The starting design was a helical minibinder of 74 residues, modelled against a lectin-like protein from the milkfish, Chanos chanos.

Target sequence, possibly a single domain: MNFTSLLMTCLLIGSSVSWAFKRGAVDHTHHLRRCSMKMPSYCNVKNYEHWYKVGTYCVMYFNELFNFTDAEFRCRNVVPGGHLASVHSSQANNDLNCIVLKYNRKSPRIWLGGFEFFTSGKWVWIDDSNWDFQAWVPGEPNNQKAKEDCLEMNGKENGKWNDDWCPKKKNFLCSFTY

Starting binder: MTETDKINLEVFLYIAENLEKIQKKPKSERTADEKQKAKEAKIILIVLFDILRKKFPEIFTDEAKKELLEFIKQ

In silico complex, binder last:
Amino acid sequence: MNFTSLLMTCLLIGSSVSWAFKRGAVDHTHHLRRCSMKMPSYCNVKNYEHWYKVGTYCVMYFNELFNFTDAEFRCRNVVPGGHLASVHSSQANNDLNCIVLKYNRKSPRIWLGGFEFFTSGKWVWIDDSNWDFQAWVPGEPNNQKAKEDCLEMNGKENGKWNDDWCPKKKNFLCSFTY
Amino acid sequence: MTETDKINLEVFLYIAENLEKIQKKPKSERTADEKQKAKEAKIILIVLFDILRKKFPEIFTDEAKKELLEFIKQ
């Protein structure tokens, strides 16, 4: 292995952060107004016309309460090529937050398709897409007690990510590439 | 092969290696945490196998699937 390839990867990460401003945590009324004006459009895919278009994916909220792996299998069963949702831009992250709020105004904690398993320190998307965007709450992921290997949205801050214990049952977002 | 493909193959192998470390213990000597992590790892390996097979069918063959299924029974 060559250390040069590791250094080149680090240079691409440096674009990430001029965020002096955080939105107030927990003001769901503000997010509801924003979402009513900027909801993603529907997918133009037969039998999935009520799913939402997010980048190259069709995405849908599921109100069932499943652990991470059961939620992933649910997504696989609802549509060919279905998975727990991956996120690849701040706009996509905002769109997912709005989809959740459309179906549940309480902004529930939900599973996304990110995991690290066995405290590897390498986060990946279960749909095999590039790990090219992050929306962690500051200080996360901290892997409390080496048990928190799965990615949730809305755990500590609306629209932000936290690592959590994979066996917990949560609502979730499913996606497929259209 | 993309960089993402390399990372996902490495993650598959890493999960399998860590599951093997747990499975080398007699079932009676595994902790509750190890049993839970093993259960999750088995499911994740099956999911990743099916995904990786679409890109690398020459590696993730029918024979390799049979080997995986035997491995996770331990």

Binder helices 1 and 2 lay across a site made mostly of loops. Their middle sections covered the target's hydrophobic F115, F117, F118, V124 and I126, while helix 2 also met a target helix bearing T69, E72, F73 and R76. Polar contacts ringed this patch, several involving the target's D128. All structures here, and all gains or losses in binding, are computational estimates rather than measurements.

## Step 1: E40K

E40K was predicted to impair binding sharply. On helix 2, E40 had rested against the target's F117 and P167, and the lysine variant had no reliable pose. Charge reversal may have mattered, although E40 had no salt bridge to lose.

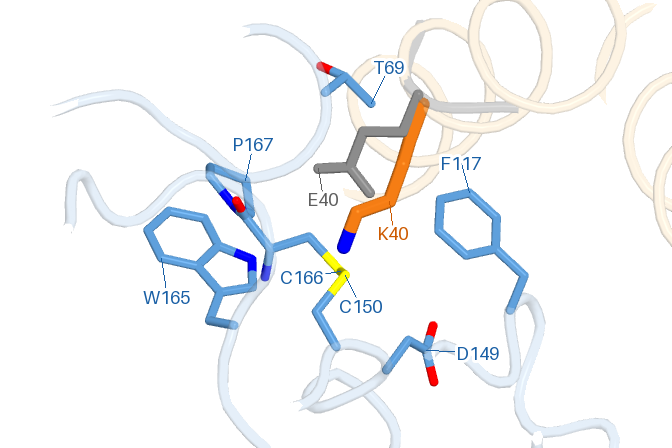
E40K overlaid on the parent pose near target F117 and P167, with the old side chain gray, the new one orange and target residues blue. In every panel, a dashed line is a polar contact in that particular model; a bond that most other predictions lack is treated as absent in the text.

## Step 2: A41H

A41H brought a large predicted loss of binding. Helix 2's A41 had touched the target's F118, and the variant could not be placed with confidence. An imidazole ring probably needed more room than this close approach allowed.

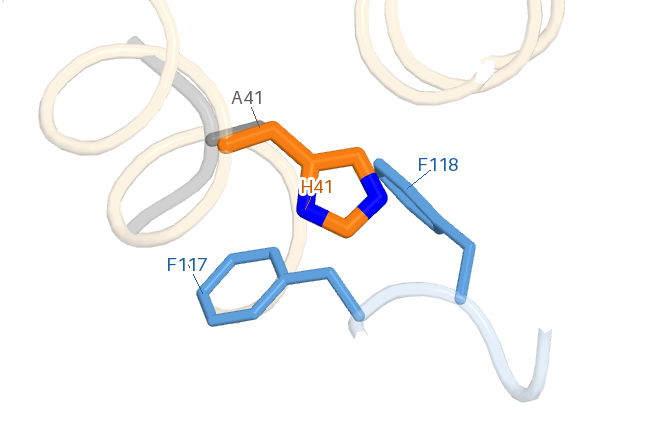
A41H overlaid on the parent pose beside target F117 and F118.

## Step 3: N18I

Predicted binding fell steeply with N18I. N18, on helix 1, had leaned on the target's F118. Isoleucine would ordinarily suit an aromatic neighbour, but the pose became uncertain, perhaps because its branched shape fitted poorly.

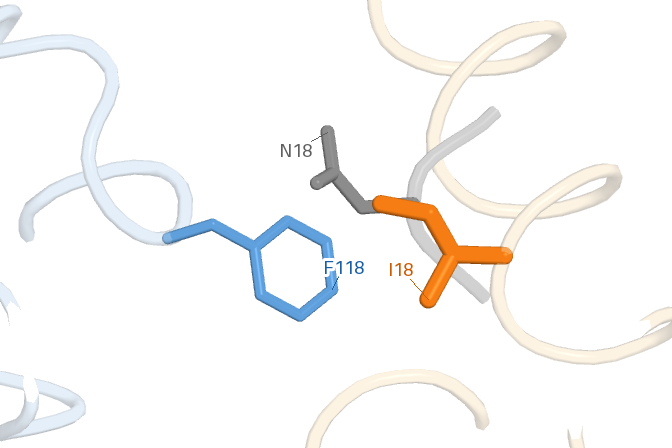
N18I beside target F118.

## Step 4: N8L

N8L was predicted to weaken binding greatly. Helix 1's N8 had hydrogen-bonded to the target's D128. Leucine is similar in size but its side chain cannot hydrogen-bond, which may explain why no convincing pose emerged.

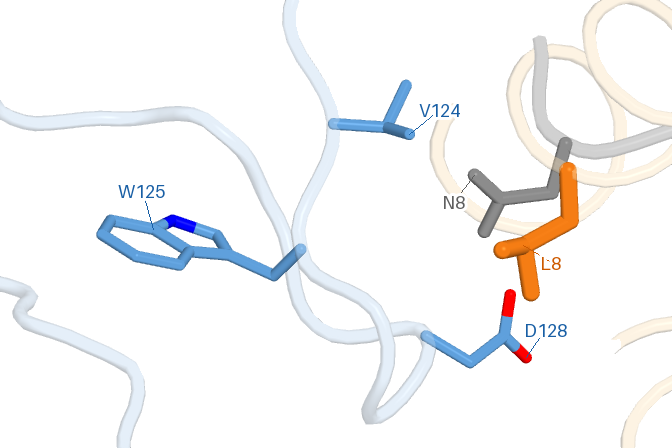
N8L overlaid on the parent pose near target V124, W125 and D128.

## Step 5: V47Y

V47Y severely impaired predicted binding. V47, on helix 2, had nestled among the target's E72, F73, R76 and I126. Tyrosine left the pose unresolved and was probably too bulky for that enclosed space.

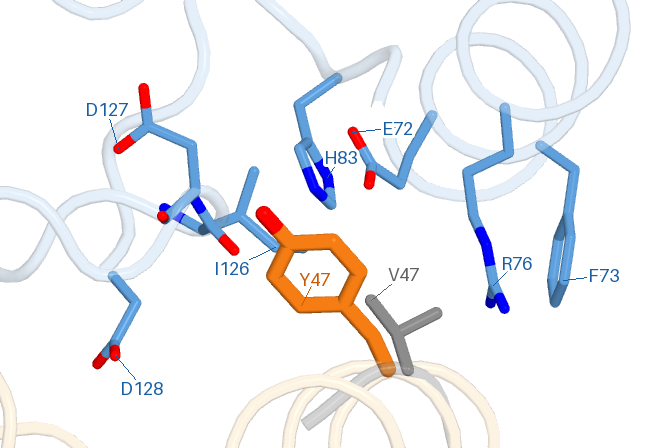
V47Y overlaid on the parent pose among target E72, F73, R76 and I126.

## Step 6: N8Q+E40N+A41G

Together, N8Q+E40N+A41G were predicted to impair binding heavily, and gave no dependable pose. They lengthened the amide that met target D128, shortened the side chain against F117 and P167, and removed the methyl against F118. Glycine also tends to destabilize helices, but no single substitution could be blamed.

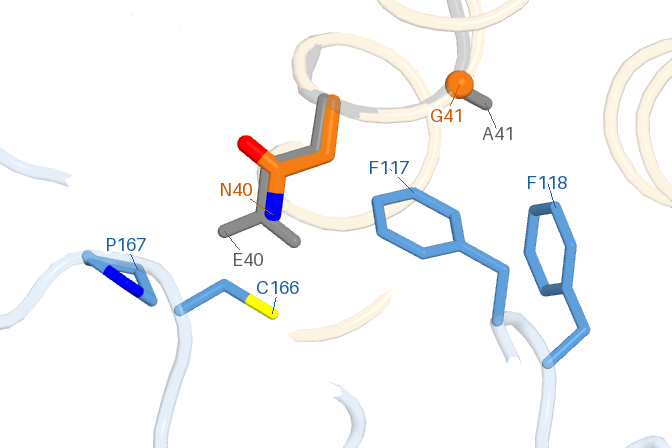
E40N and A41G overlaid on the parent pose near target F117, F118 and P167.

## Step 7: N8D

With N8D, computed binding was much weaker and the pose uncertain. Aspartate kept asparagine's shape but replaced its hydrogen-bond donor with a negative charge, which the target's D128 would likely repel. As with leucine, the side chain could no longer donate to that residue.

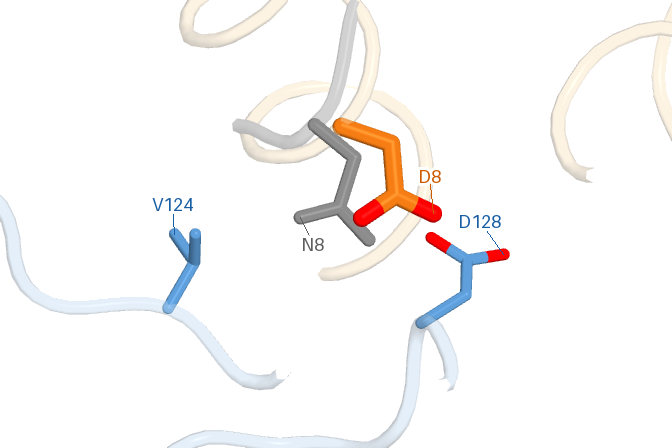
N8D overlaid on the parent pose near target V124 and D128.

## Step 8: I15L

I15L was predicted to impair binding substantially. From helix 1, I15 had pressed against the target's F117 and F118. Leucine differs only in branching, so the loss of a credible pose suggested that shape mattered here beyond hydrophobicity.

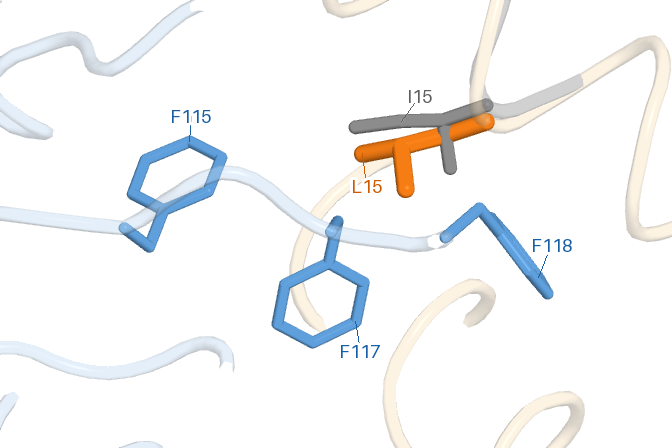
I15L overlaid on the parent pose beside target F115, F117 and F118.

## Step 9: R53Q

R53Q was predicted to improve binding greatly, and the variant became the parent sequence. Neither arginine nor glutamine at this helix 2 position touched the target consistently, although the binder's I51 gained contact with target D127. The contacts did not explain so large a gain.

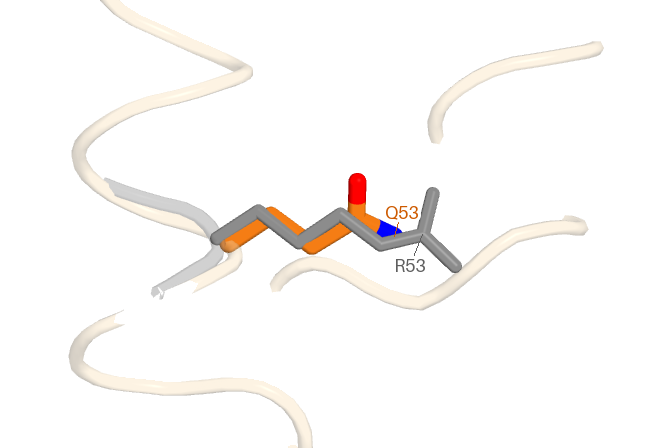
R53Q, with no target residue close enough to be drawn.

## Step 10: I51Y

A large drop in predicted binding followed I51Y. Helix 2's I51 had fitted against the target's H83, D127 and D128. Tyrosine could offer these polar residues a hydroxyl, but its ring may have crowded them, and no trustworthy pose was found.

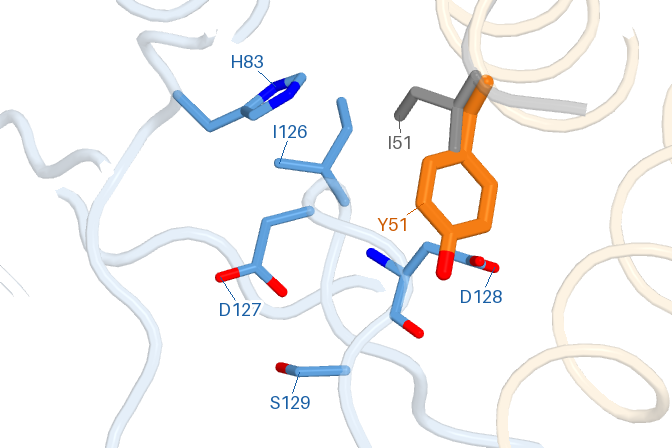
I51Y overlaid on the parent pose near target H83, D127 and D128.

## Step 11: E40I

E40I was predicted to leave binding far weaker, with the pose in doubt. A hydrophobic side chain looked compatible with the target's F117 and P167, yet fared poorly, as lysine had. Glutamate's combination of reach and charge may have suited this position.

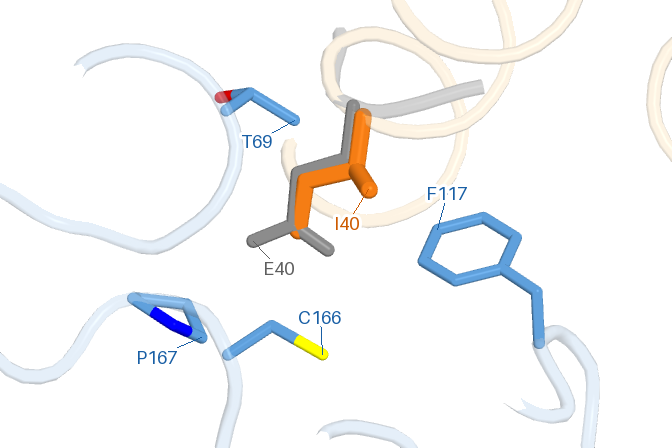
E40I overlaid on the parent pose near target T69, F117 and P167.

## Step 12: L52K

L52K improved predicted binding and joined R53Q in the parent sequence. On helix 2, L52 had made no lasting target contact, whereas K52 formed a salt bridge with the target's D128, a plausible source of the gain. Packing shifted too: binder V11 reached target K122, I15 reached F115, L48 moved from F115 to I126, and I44 left T69.

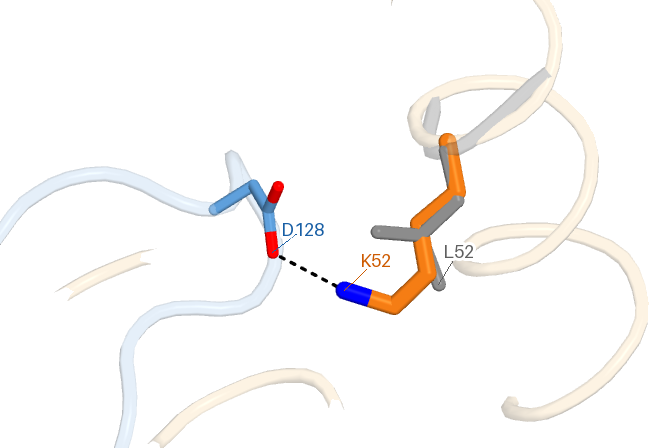
L52K beside target D128, with the earlier binder overlaid on the new pose.

## Step 13: L48K

L48K was predicted to impair binding markedly. Helix 2's L48 had lain against the target's I126, and the variant had no well-defined pose. Placing a charge beside this hydrophobic surface may have been costly in this parent sequence.

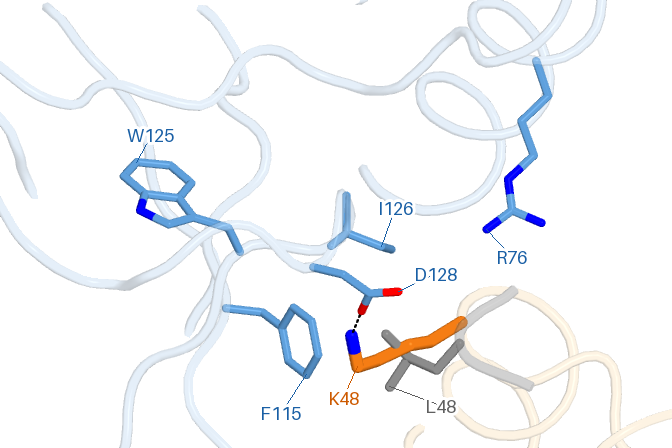
L48K near target F115, W125, I126 and D128.

## Step 14: I22M+I44A+V47A

For I22M+I44A+V47A, the prediction was a major loss of binding without a secure pose. I22 had met the target's F118, I44 had covered F115 and F117, and V47 had touched E72, F73 and I126. The alanines probably left gaps in the central packing, though their effects could not be separated from the methionine's.

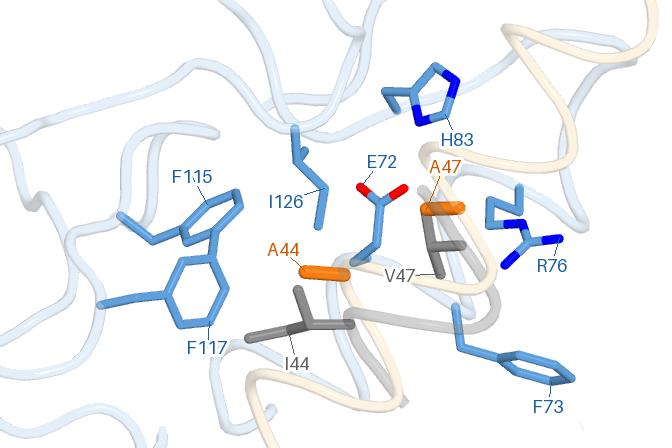
I44A and V47A near target E72, F73, F115, F117 and I126.

## Step 15: Y14N+I43S+L48K

Y14N+I43S+L48K was predicted to improve binding, and all three substitutions were kept. On helix 1, Y14 had packed against the target's F118 and S120 and hydrogen-bonded to the F118 backbone; N14 only grazed that loop. On helix 2, S43 retained isoleucine's contacts with T69 and F73. K48 lay along F115 and I126, hydrogen-bonded to the W125 backbone and formed a salt bridge with D128. Meanwhile, binder I44 gained contact with I126, the acidic D5 no longer sat close to D128, and N8 lost its earlier hydrogen bond to D128 but bonded to that residue's backbone.

Since L48K alone had impaired predicted binding, the smaller residues at 14 and 43 may have let the helices settle so that lysine's charge found partners. The gain belonged to the combination.

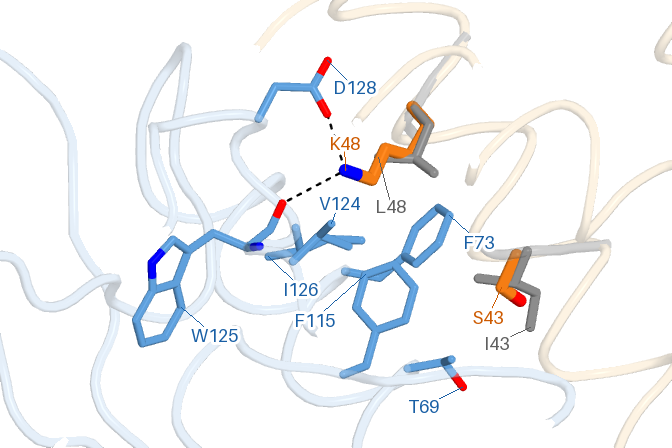
L48K and I43S near target T69, F73, F115, W125, I126 and D128.

## The resulting design

The best design carried Y14N+I43S+L48K+L52K+R53Q. It was predicted to bind far better than the starting design, with a confidently modelled interface.

Final binder: MTETDKINLEVFLNIAENLEKIQKKPKSERTADEKQKAKEAKSILIVKFDIKQKKFPEIFTDEAKKELLEFIKQ

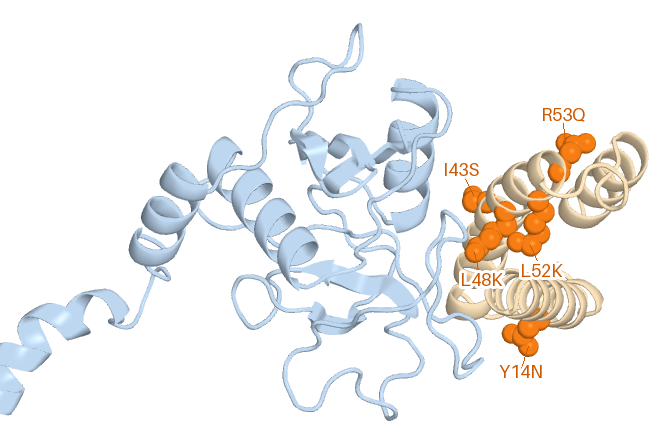
The final complex, with the target pale blue, the binder pale orange and side chains differing from the start shown as orange spheres.

The predictions favored a closely fitted hydrophobic centre: binder I15 and I44 on the target's F115 and F117, a small A41 against F118, compact V47 between F73 and I126, and I51 beside H83. They also favored keeping N18 at F118 and E40 at F117 and P167. Around the target's D128, they preferred a hydrogen-bonding N8 and lysines at 52 and 48, the latter only alongside N14 and S43. Glutamine was favored over arginine at 53, for reasons the contacts left open. Salt bridges from binder K37 to target D149 and from D50 to R76 persisted at the rim, untested by substitution.

The predictions argued against bulky rings at 41, 47 or 51, an acidic residue at 8, and hydrophobic replacements for the polar residues at 8, 18 or 40. Even leucine at 15 was disfavored, suggesting that this site rewards precise shape more than added hydrophobic bulk.